User: A histidine on one helix of my target, a mobile element protein from Methanosarcina, is surrounded by side chains from a minibinder's strands. How does the rest of the interface look?

Target: MDVDTVLGYLSKIDMSNLRVTHHFETRANERKNDIHPDVNGIYDIIFNEKPVGILKQNADTFKLYYNLGEEHDLIIIISVKNSNPIIINLVTCFLVDSKKRRRGDASELTGE

Starting binder: QNNIDFSDLFKGESPFVVELYSKSLGKELFVVVEDKNPEKKDPDAPQTFELWFYDADTMELLRIETLDITKRQLIDYLESIAQ

Here is the predicted structure of the unmutated complex.
Amino acid sequence: MDVDTVLGYLSKIDMSNLRVTHHFETRANERKNDIHPDVNGIYDIIFNEKPVGILKQNADTFKLYYNLGEEHDLIIIISVKNSNPIIINLVTCFLVDSKKRRRGDASELTGE
Amino acid sequence: QNNIDFSDLFKGESPFVVELYSKSLGKELFVVVEDKNPEKKDPDAPQTFELWFYDADTMELLRIETLDITKRQLIDYLESIAQ
């Protein structure tokens, strides 16, 4: 599955297409007082924001980069199951310095 | 041999995902790796990792392991699972 197909899915999905891993829930629940969003904040980002970068990790796994202010990006790692309907697994999430993306390290798309 | 991608281990990113095919289990695994000491650069320094093993097809959590090992030992361990 290529990045453009995943981007198309992200614009069309709702809660019925999402699955979360135990690691994802555990991490989101631990970060109450951080700039890191809670679980509901992550859902709002996925449904209402466009990624500023997508990096394909392998055939079915993608790193999504969402901008959080001037200093941080939120990375959400997803696994896309090509089923009917499509299933997007939220595997984990974490923050990185947005200067890394602004230098082009993480925002480059791969055409697979 | 599985060509497991360990580049994220050396970028100081935590957590990251390692994908591998396990011949012994006959299935593909997602391993979410939490590096508890991502600032450490020495691949031979002991550090702590937490590993969450998933069936890549079902996303079923299979096990969680906490390991006090070096980066080199982590690579060797995951490659041994991939045999």
């Amino acid at each position: 599955m290529d990045v453009d197909t995943v981007l198309g899915y992200l614009s069309k999905i709702d809660m019925s297409n999402l699955r979360v891993t135990h690691h994802f829930e555990t991490r989101a629940n631990e970060r109450k007082n951080d700039i890191h969003p809670d679980v509901n904040g992550i859902y709002d980002i996925i449904f209402n924001e466009k990624p500023v970068g997508i990096l394909k990790q392998n055939a079915d796994t993608f790193k999504l980069y969402y901008n959080l202010g001037e200093e941080h990006d939120l990375i959400i790692i997803i696994s896309v199951k090509n089923s009917n309907p499509i299933i997007i697994n939220l595997v984990t999430c974490f923050l990185v310095d947005s200067k890394k993306r602004r230098r082009g390290d993480a925002s480059e798309l791969t055409g697979e | 041999q599985n060509n497991i991608d360990f580049s994220d281990l050396f970028k100081g990113e935590s957590p990251f995902v390692v994908e591998l095919y396990s011949k012994s289990l006959g299935k593909e695994l997602f391993v979410v790796v939490e590096d508890k000491n991502p600032e450490k650069k020495d691949p031979d320094a002991p550090q702590t990792f937490e590993l969450w093993f998933y069936d890549a097809d079902t996303m079923e959590l299979l096990r969680i392991e906490t390991l006090d090992i070096t980066k080199r030992q982590l690579i060797d361990y995951l490659e041994s699972i991939a045999q």

Model: The structures and effects on binding described here come from prediction, so they are plausible estimates rather than measurements. That histidine, target His23, meets binder Pro15, Val32 and Trp52, while its backbone hydrogen-bonds to binder Tyr54. Binder Val17, Phe30 and Met59 rest against the target's strands. Binder Asp8 and Glu13 form salt bridges with target Lys63, as binder Glu34 does with target Arg27.

User: Call the best design so far the baseline, and start each round from it. What does the binder substitution D8P do?

Model: It ranks worse. Proline cannot keep this loop's salt bridge to target Lys63, and it restricts the backbone. Either could matter, but the variant cannot be placed reliably.

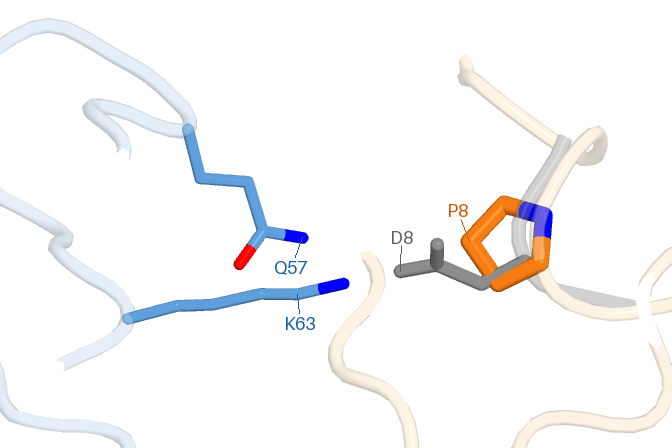
D8P is overlaid on the earlier pose near target Gln57 and Lys63, with the old side chain gray, the new one orange and target residues blue. Each close-up shows one of several predicted models, with close polar atoms joined by dashes; some don't hold up in repeat predictions, and the text doesn't count them.

User: And P15S, on the first strand?

Model: The ranking is essentially unchanged, so the baseline stays. Proline lies against target His23, Thr92 and Phe94, whereas serine keeps only Phe94. Proline's extra packing seems to offer little net advantage.

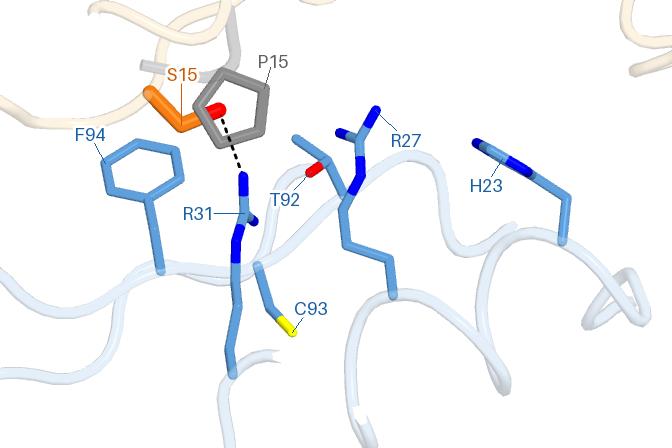
P15S is shown with target His23, Thr92 and Phe94.

User: What about P15E+E34D, on the first and second strands?

Model: The pair is predicted to strengthen binding greatly and becomes the baseline. Binder Glu15 retains proline's packing partners, hydrogen-bonds to target His23 and Thr92, and forms a salt bridge with target Arg31. The shorter binder Asp34 stops packing against target Arg27 but keeps that salt bridge. Acids plausibly suit this arginine-rich patch, though this round cannot divide the credit.

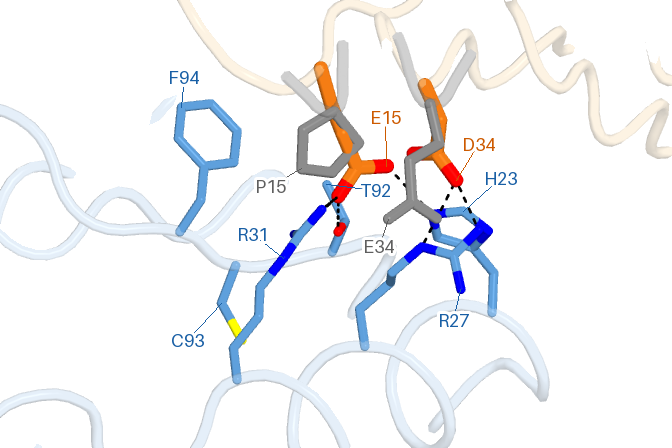
P15E+E34D appears among target His23, Arg27, Arg31, Thr92 and Phe94.

User: How does M59Q fare, in a loop?

Model: The modelled interaction gets much weaker. Methionine rests against target Asn89, and glutamine is similar in length but more polar. Lost nonpolar packing is a possible cause, with no dependable pose to confirm it.

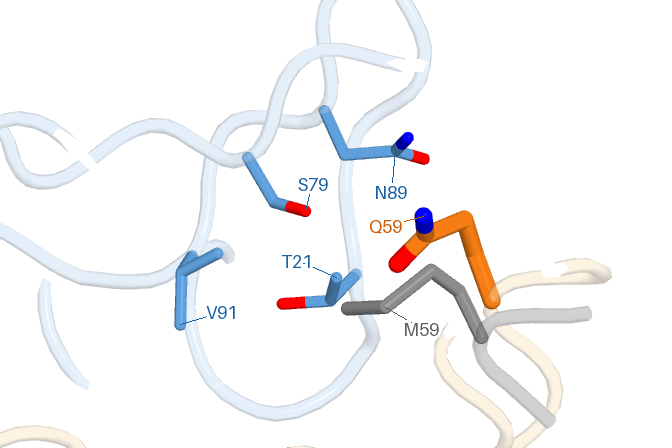
M59Q is drawn near target Asn89 and Val91.

User: What happens with F30S, on the second strand?

Model: It is computed to be strongly unfavorable. Phenylalanine covers target Thr61, Ser79 and Val91, while serine makes no lasting contact. A small polar side chain probably leaves this part of the target's sheet uncovered.

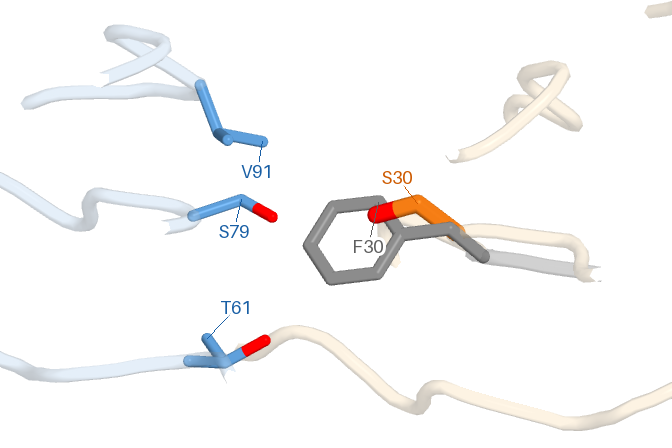
F30S is shown with target Thr61, Ser79 and Val91.

User: And E50Q, on the third strand?

Model: That is inferior by the score. The baseline's salt bridge from Glu50 to target Arg27 becomes a neutral hydrogen bond. Since the two side chains are nearly the same shape, the charge itself appears useful.

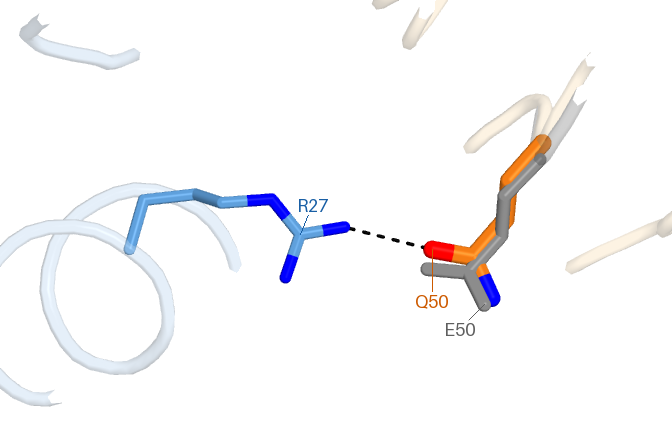
E50Q appears beside target Arg27.

User: What does E15F do?

Model: It ranks far worse, and no trustworthy pose emerges. Phenylalanine cannot reproduce glutamate's hydrogen bonds to target His23 and Thr92 or its salt bridge to Arg31. This single substitution suggests that hydrophobic bulk is a poor exchange for that polar network.

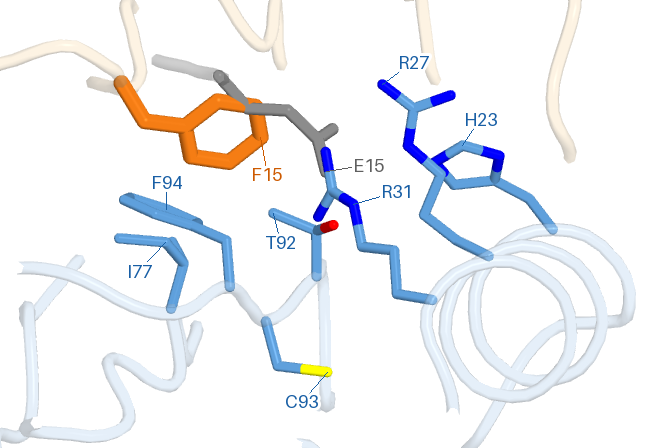
E15F is drawn among target His23, Arg31, Thr92 and Phe94.

User: How about E13A+Y54R, in a loop and the third strand?

Model: Together they are predicted to weaken binding sharply. Binder Glu13 normally pairs with target Lys63 and lies against Phe94 and Val96, while binder Tyr54 sits against target Thr21 and His23. Alanine removes the acid, and arginine brings positive charge toward an already basic helix. The variant's placement is uncertain, and neither change can be blamed alone.

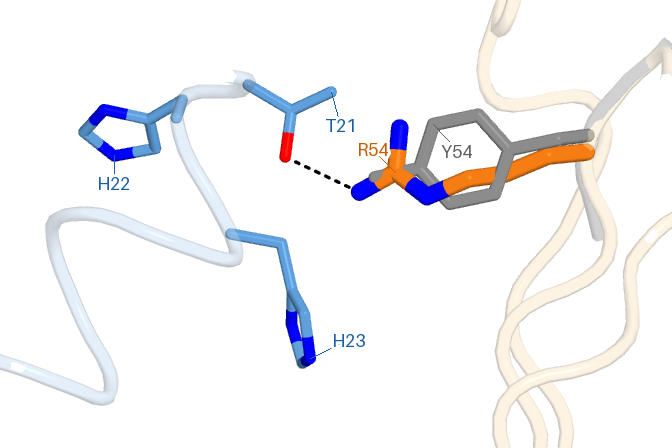
Y54R is shown near target Thr21, His22 and His23.

User: And K11F+V17T, in a loop and the first strand?

Model: This pair ranks far below the baseline. Binder Lys11 sits near the like-charged target Lys63; phenylalanine removes that charge but finds no stable partner. Binder Thr17 touches target Ile77 just as valine does. These local contacts explain little, although neighboring binder residues lose packing against target His23, Phe94 and Val96.

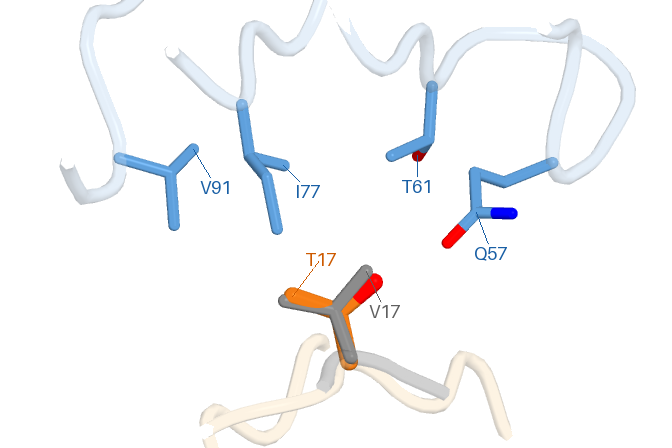
V17T appears with target Thr61, Ile77 and Val91.

User: What comes of V18K+Y54L, on the first and third strands?

Model: The modelled interaction becomes far weaker. Binder Val18 has no persistent contact, and lysine only grazes target Asn58. Leucine gives up tyrosine's packing on target Thr21 and His23 and the backbone hydrogen bond, merely brushing Val91. Losing tyrosine is a plausible cause, though it is not isolated here.

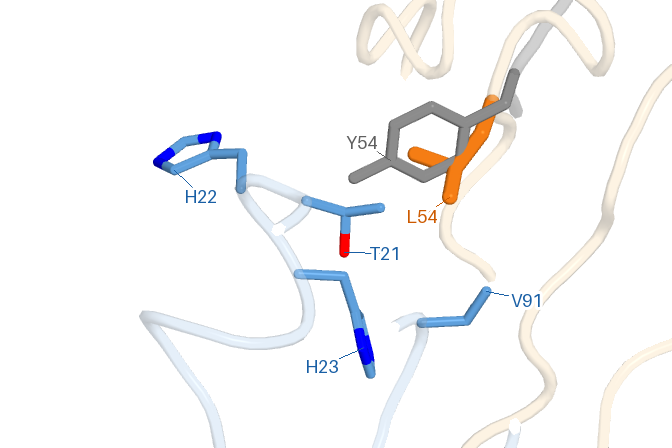
Y54L is drawn with target Thr21, His23 and Val91.

User: What about E15W+Y54T?

Model: It is computed to be highly unfavorable, and the binder shifts position. Tryptophan lies against target Arg31, Cys93 and Phe94 without glutamate's polar bonds, and threonine scarcely reaches target Thr21. The new packing apparently cannot offset the combined losses.

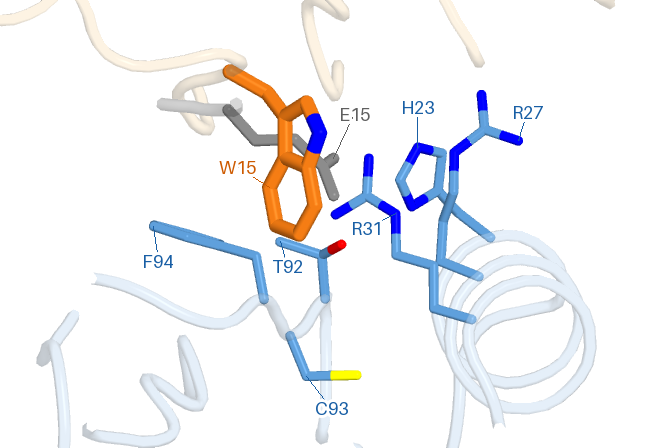
E15W is shown with target Arg31, Cys93 and Phe94.

User: And E13N+K36E, both in loops?

Model: That design is far inferior by the score. Asparagine keeps target Phe94 but loses Val96 and the Lys63 salt bridge. Replacing binder Lys36 removes a like charge near target Arg27, yet the new glutamate forms no steady pairing. Binder Glu15 also loses its hold on target His23, so the harm may extend beyond the substituted positions.

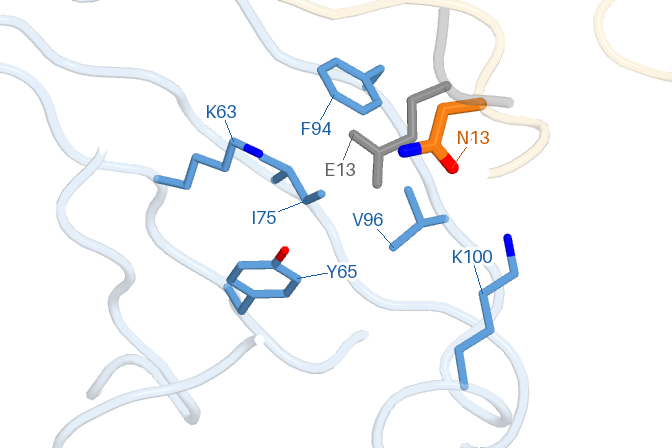
E13N appears near target Lys63, Phe94 and Val96.

User: How does E15L+F30K do?

Model: It is predicted to weaken binding greatly. With no reliable pose, only chemistry offers a reason: leucine removes the acid facing target Arg31, and lysine puts a charge where phenylalanine covers target Val91.

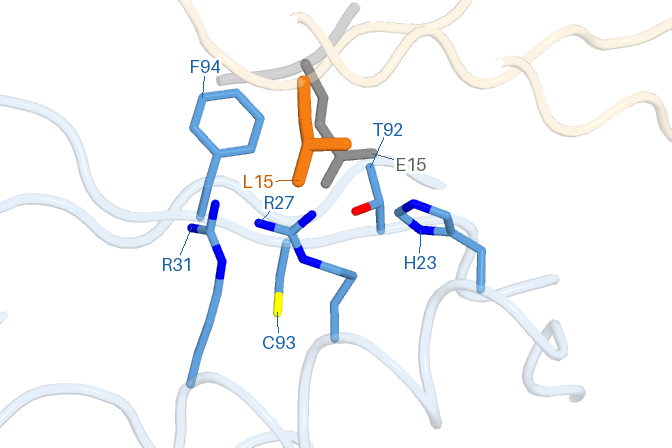
E15L is drawn among target His23, Arg31 and Thr92.

User: What about E15T+M59S?

Model: It ranks much worse. Threonine keeps packing against target Thr92 and Phe94, but loses His23 and offers Arg31 a hydrogen bond in place of a salt bridge. Serine trades methionine's packing on target Asn89 for a hydrogen bond. Either shorter side chain could be responsible.

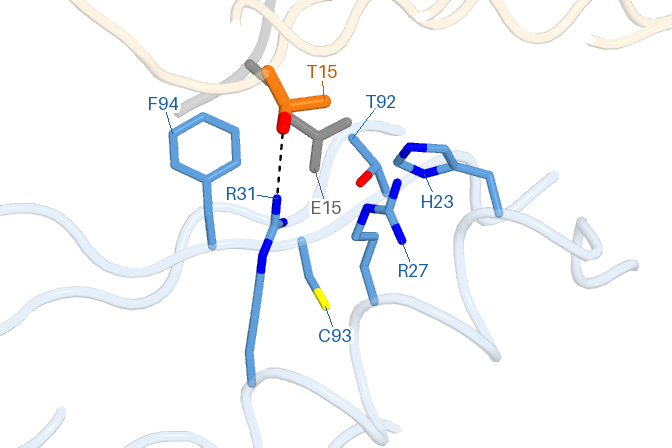
E15T is shown with target Arg31, Thr92 and Phe94.

User: And W52Q, on the third strand?

Model: The modelled interaction weakens sharply. Tryptophan spans target His22 and His23, whereas glutamine reaches only His23. Its hydrogen bond there seems a poor replacement for a broad aromatic face, and packing elsewhere against target Val91 and Phe94 also thins.

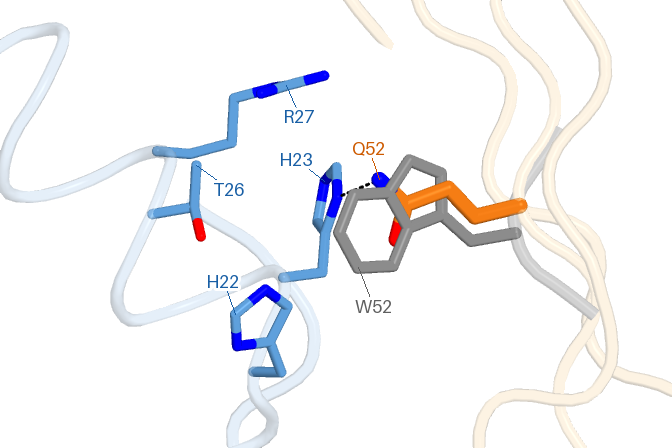
W52Q appears beside target His22 and His23.

User: What does F30L do?

Model: It ranks better and is carried forward. Leucine keeps target Val91 while letting go of Thr61 and Ser79, and binder Val17 now reaches target Thr61. Together with the serine result, this suggests the position needs nonpolar bulk but no aromatic ring.

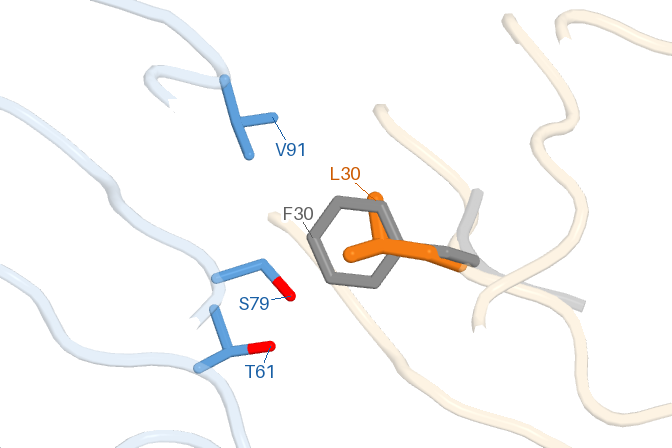
F30L is drawn with target Thr61, Ser79 and Val91.

User: How about D34E, restoring the starting residue?

Model: The reversal is computed to be strongly unfavorable, so Asp34 stays. Glutamate packs against target Arg27 and forms salt bridges with both Arg27 and Arg31, which hardly explains a decline. However, binder Ser14, Val17 and Val32 lose contact with target Phe94, Thr61 and Val91, respectively. The longer acid may disturb how the binder sits.

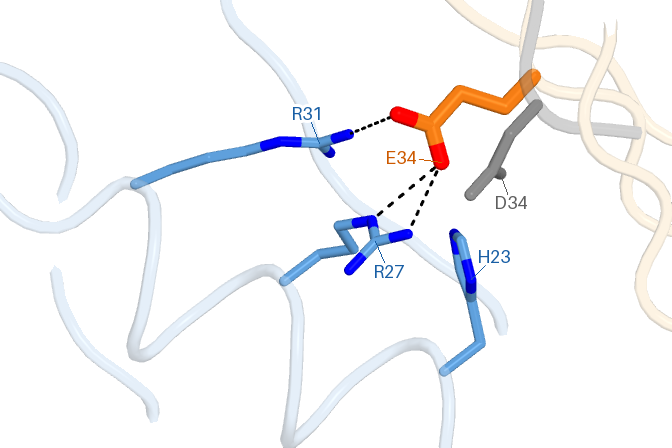
D34E is shown with target His23, Arg27 and Arg31.

User: And V18T?

Model: It is predicted to strengthen binding and joins the baseline. Both valine and threonine only skim target Asn58. Next door, binder Glu19 gains hydrogen bonds from its backbone to target Asn58, and to the backbones of target Asp60 and Thr61, while binder Val17 loses target Thr61. The benefit may therefore be indirect, through a small adjustment of the strand.

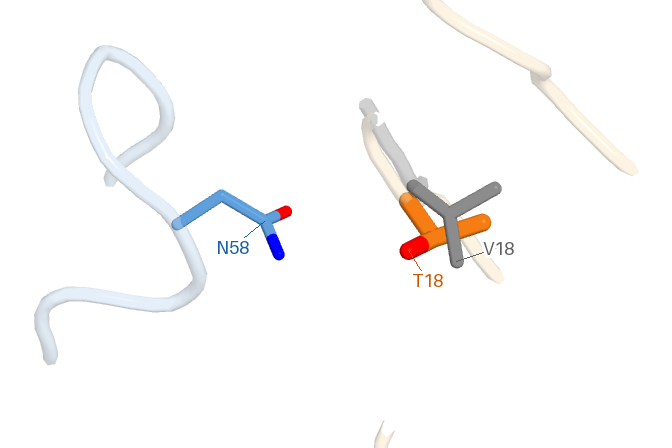
V18T appears beside target Asn58.

User: Which design comes out best overall?

Model: The one carrying P15E+V18T+F30L+E34D, which ranks far better than the start and has a confidently predicted interface.

Final binder: QNNIDFSDLFKGESEFVTELYSKSLGKELLVVVDDKNPEKKDPDAPQTFELWFYDADTMELLRIETLDITKRQLIDYLESIAQ

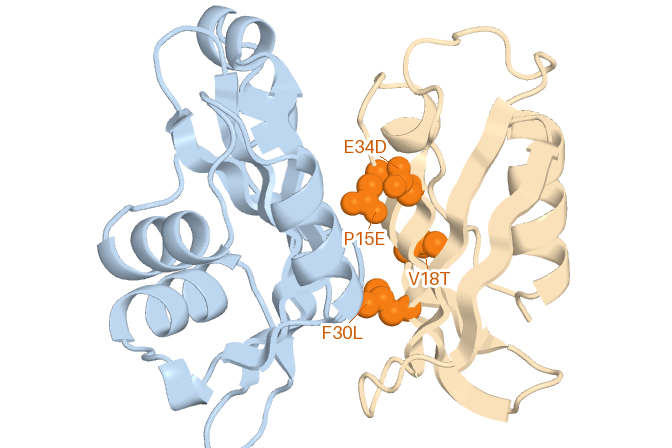
The final complex shows the target in pale blue and the binder in pale orange, with side chains that differ from the start as orange spheres.

User: So what does this target want from a binder?

Model: The predictions favor well-placed acids facing its basic residues. Binder Glu15 reaches target Arg31 while hydrogen-bonding to His23 and Thr92. Binder Asp34 and Glu50 face target Arg27, with the shorter acid preferred at 34. Binder Asp8 and Glu13 pair with target Lys63, though Glu13 is only ever changed alongside another residue.

They also favor aromatic rings around target His23: binder Trp52 and, on evidence from paired substitutions, Tyr54. Against the target's strands, they prefer a medium nonpolar leucine at binder position 30 and methionine at 59, with threonine at 18 on the margin.

They disfavor replacing those acids with neutral residues, putting hydrophobic bulk at 15, lengthening Asp34, or exchanging the packing side chains at 30, 52 and 59 for polar ones, even where a new hydrogen bond forms.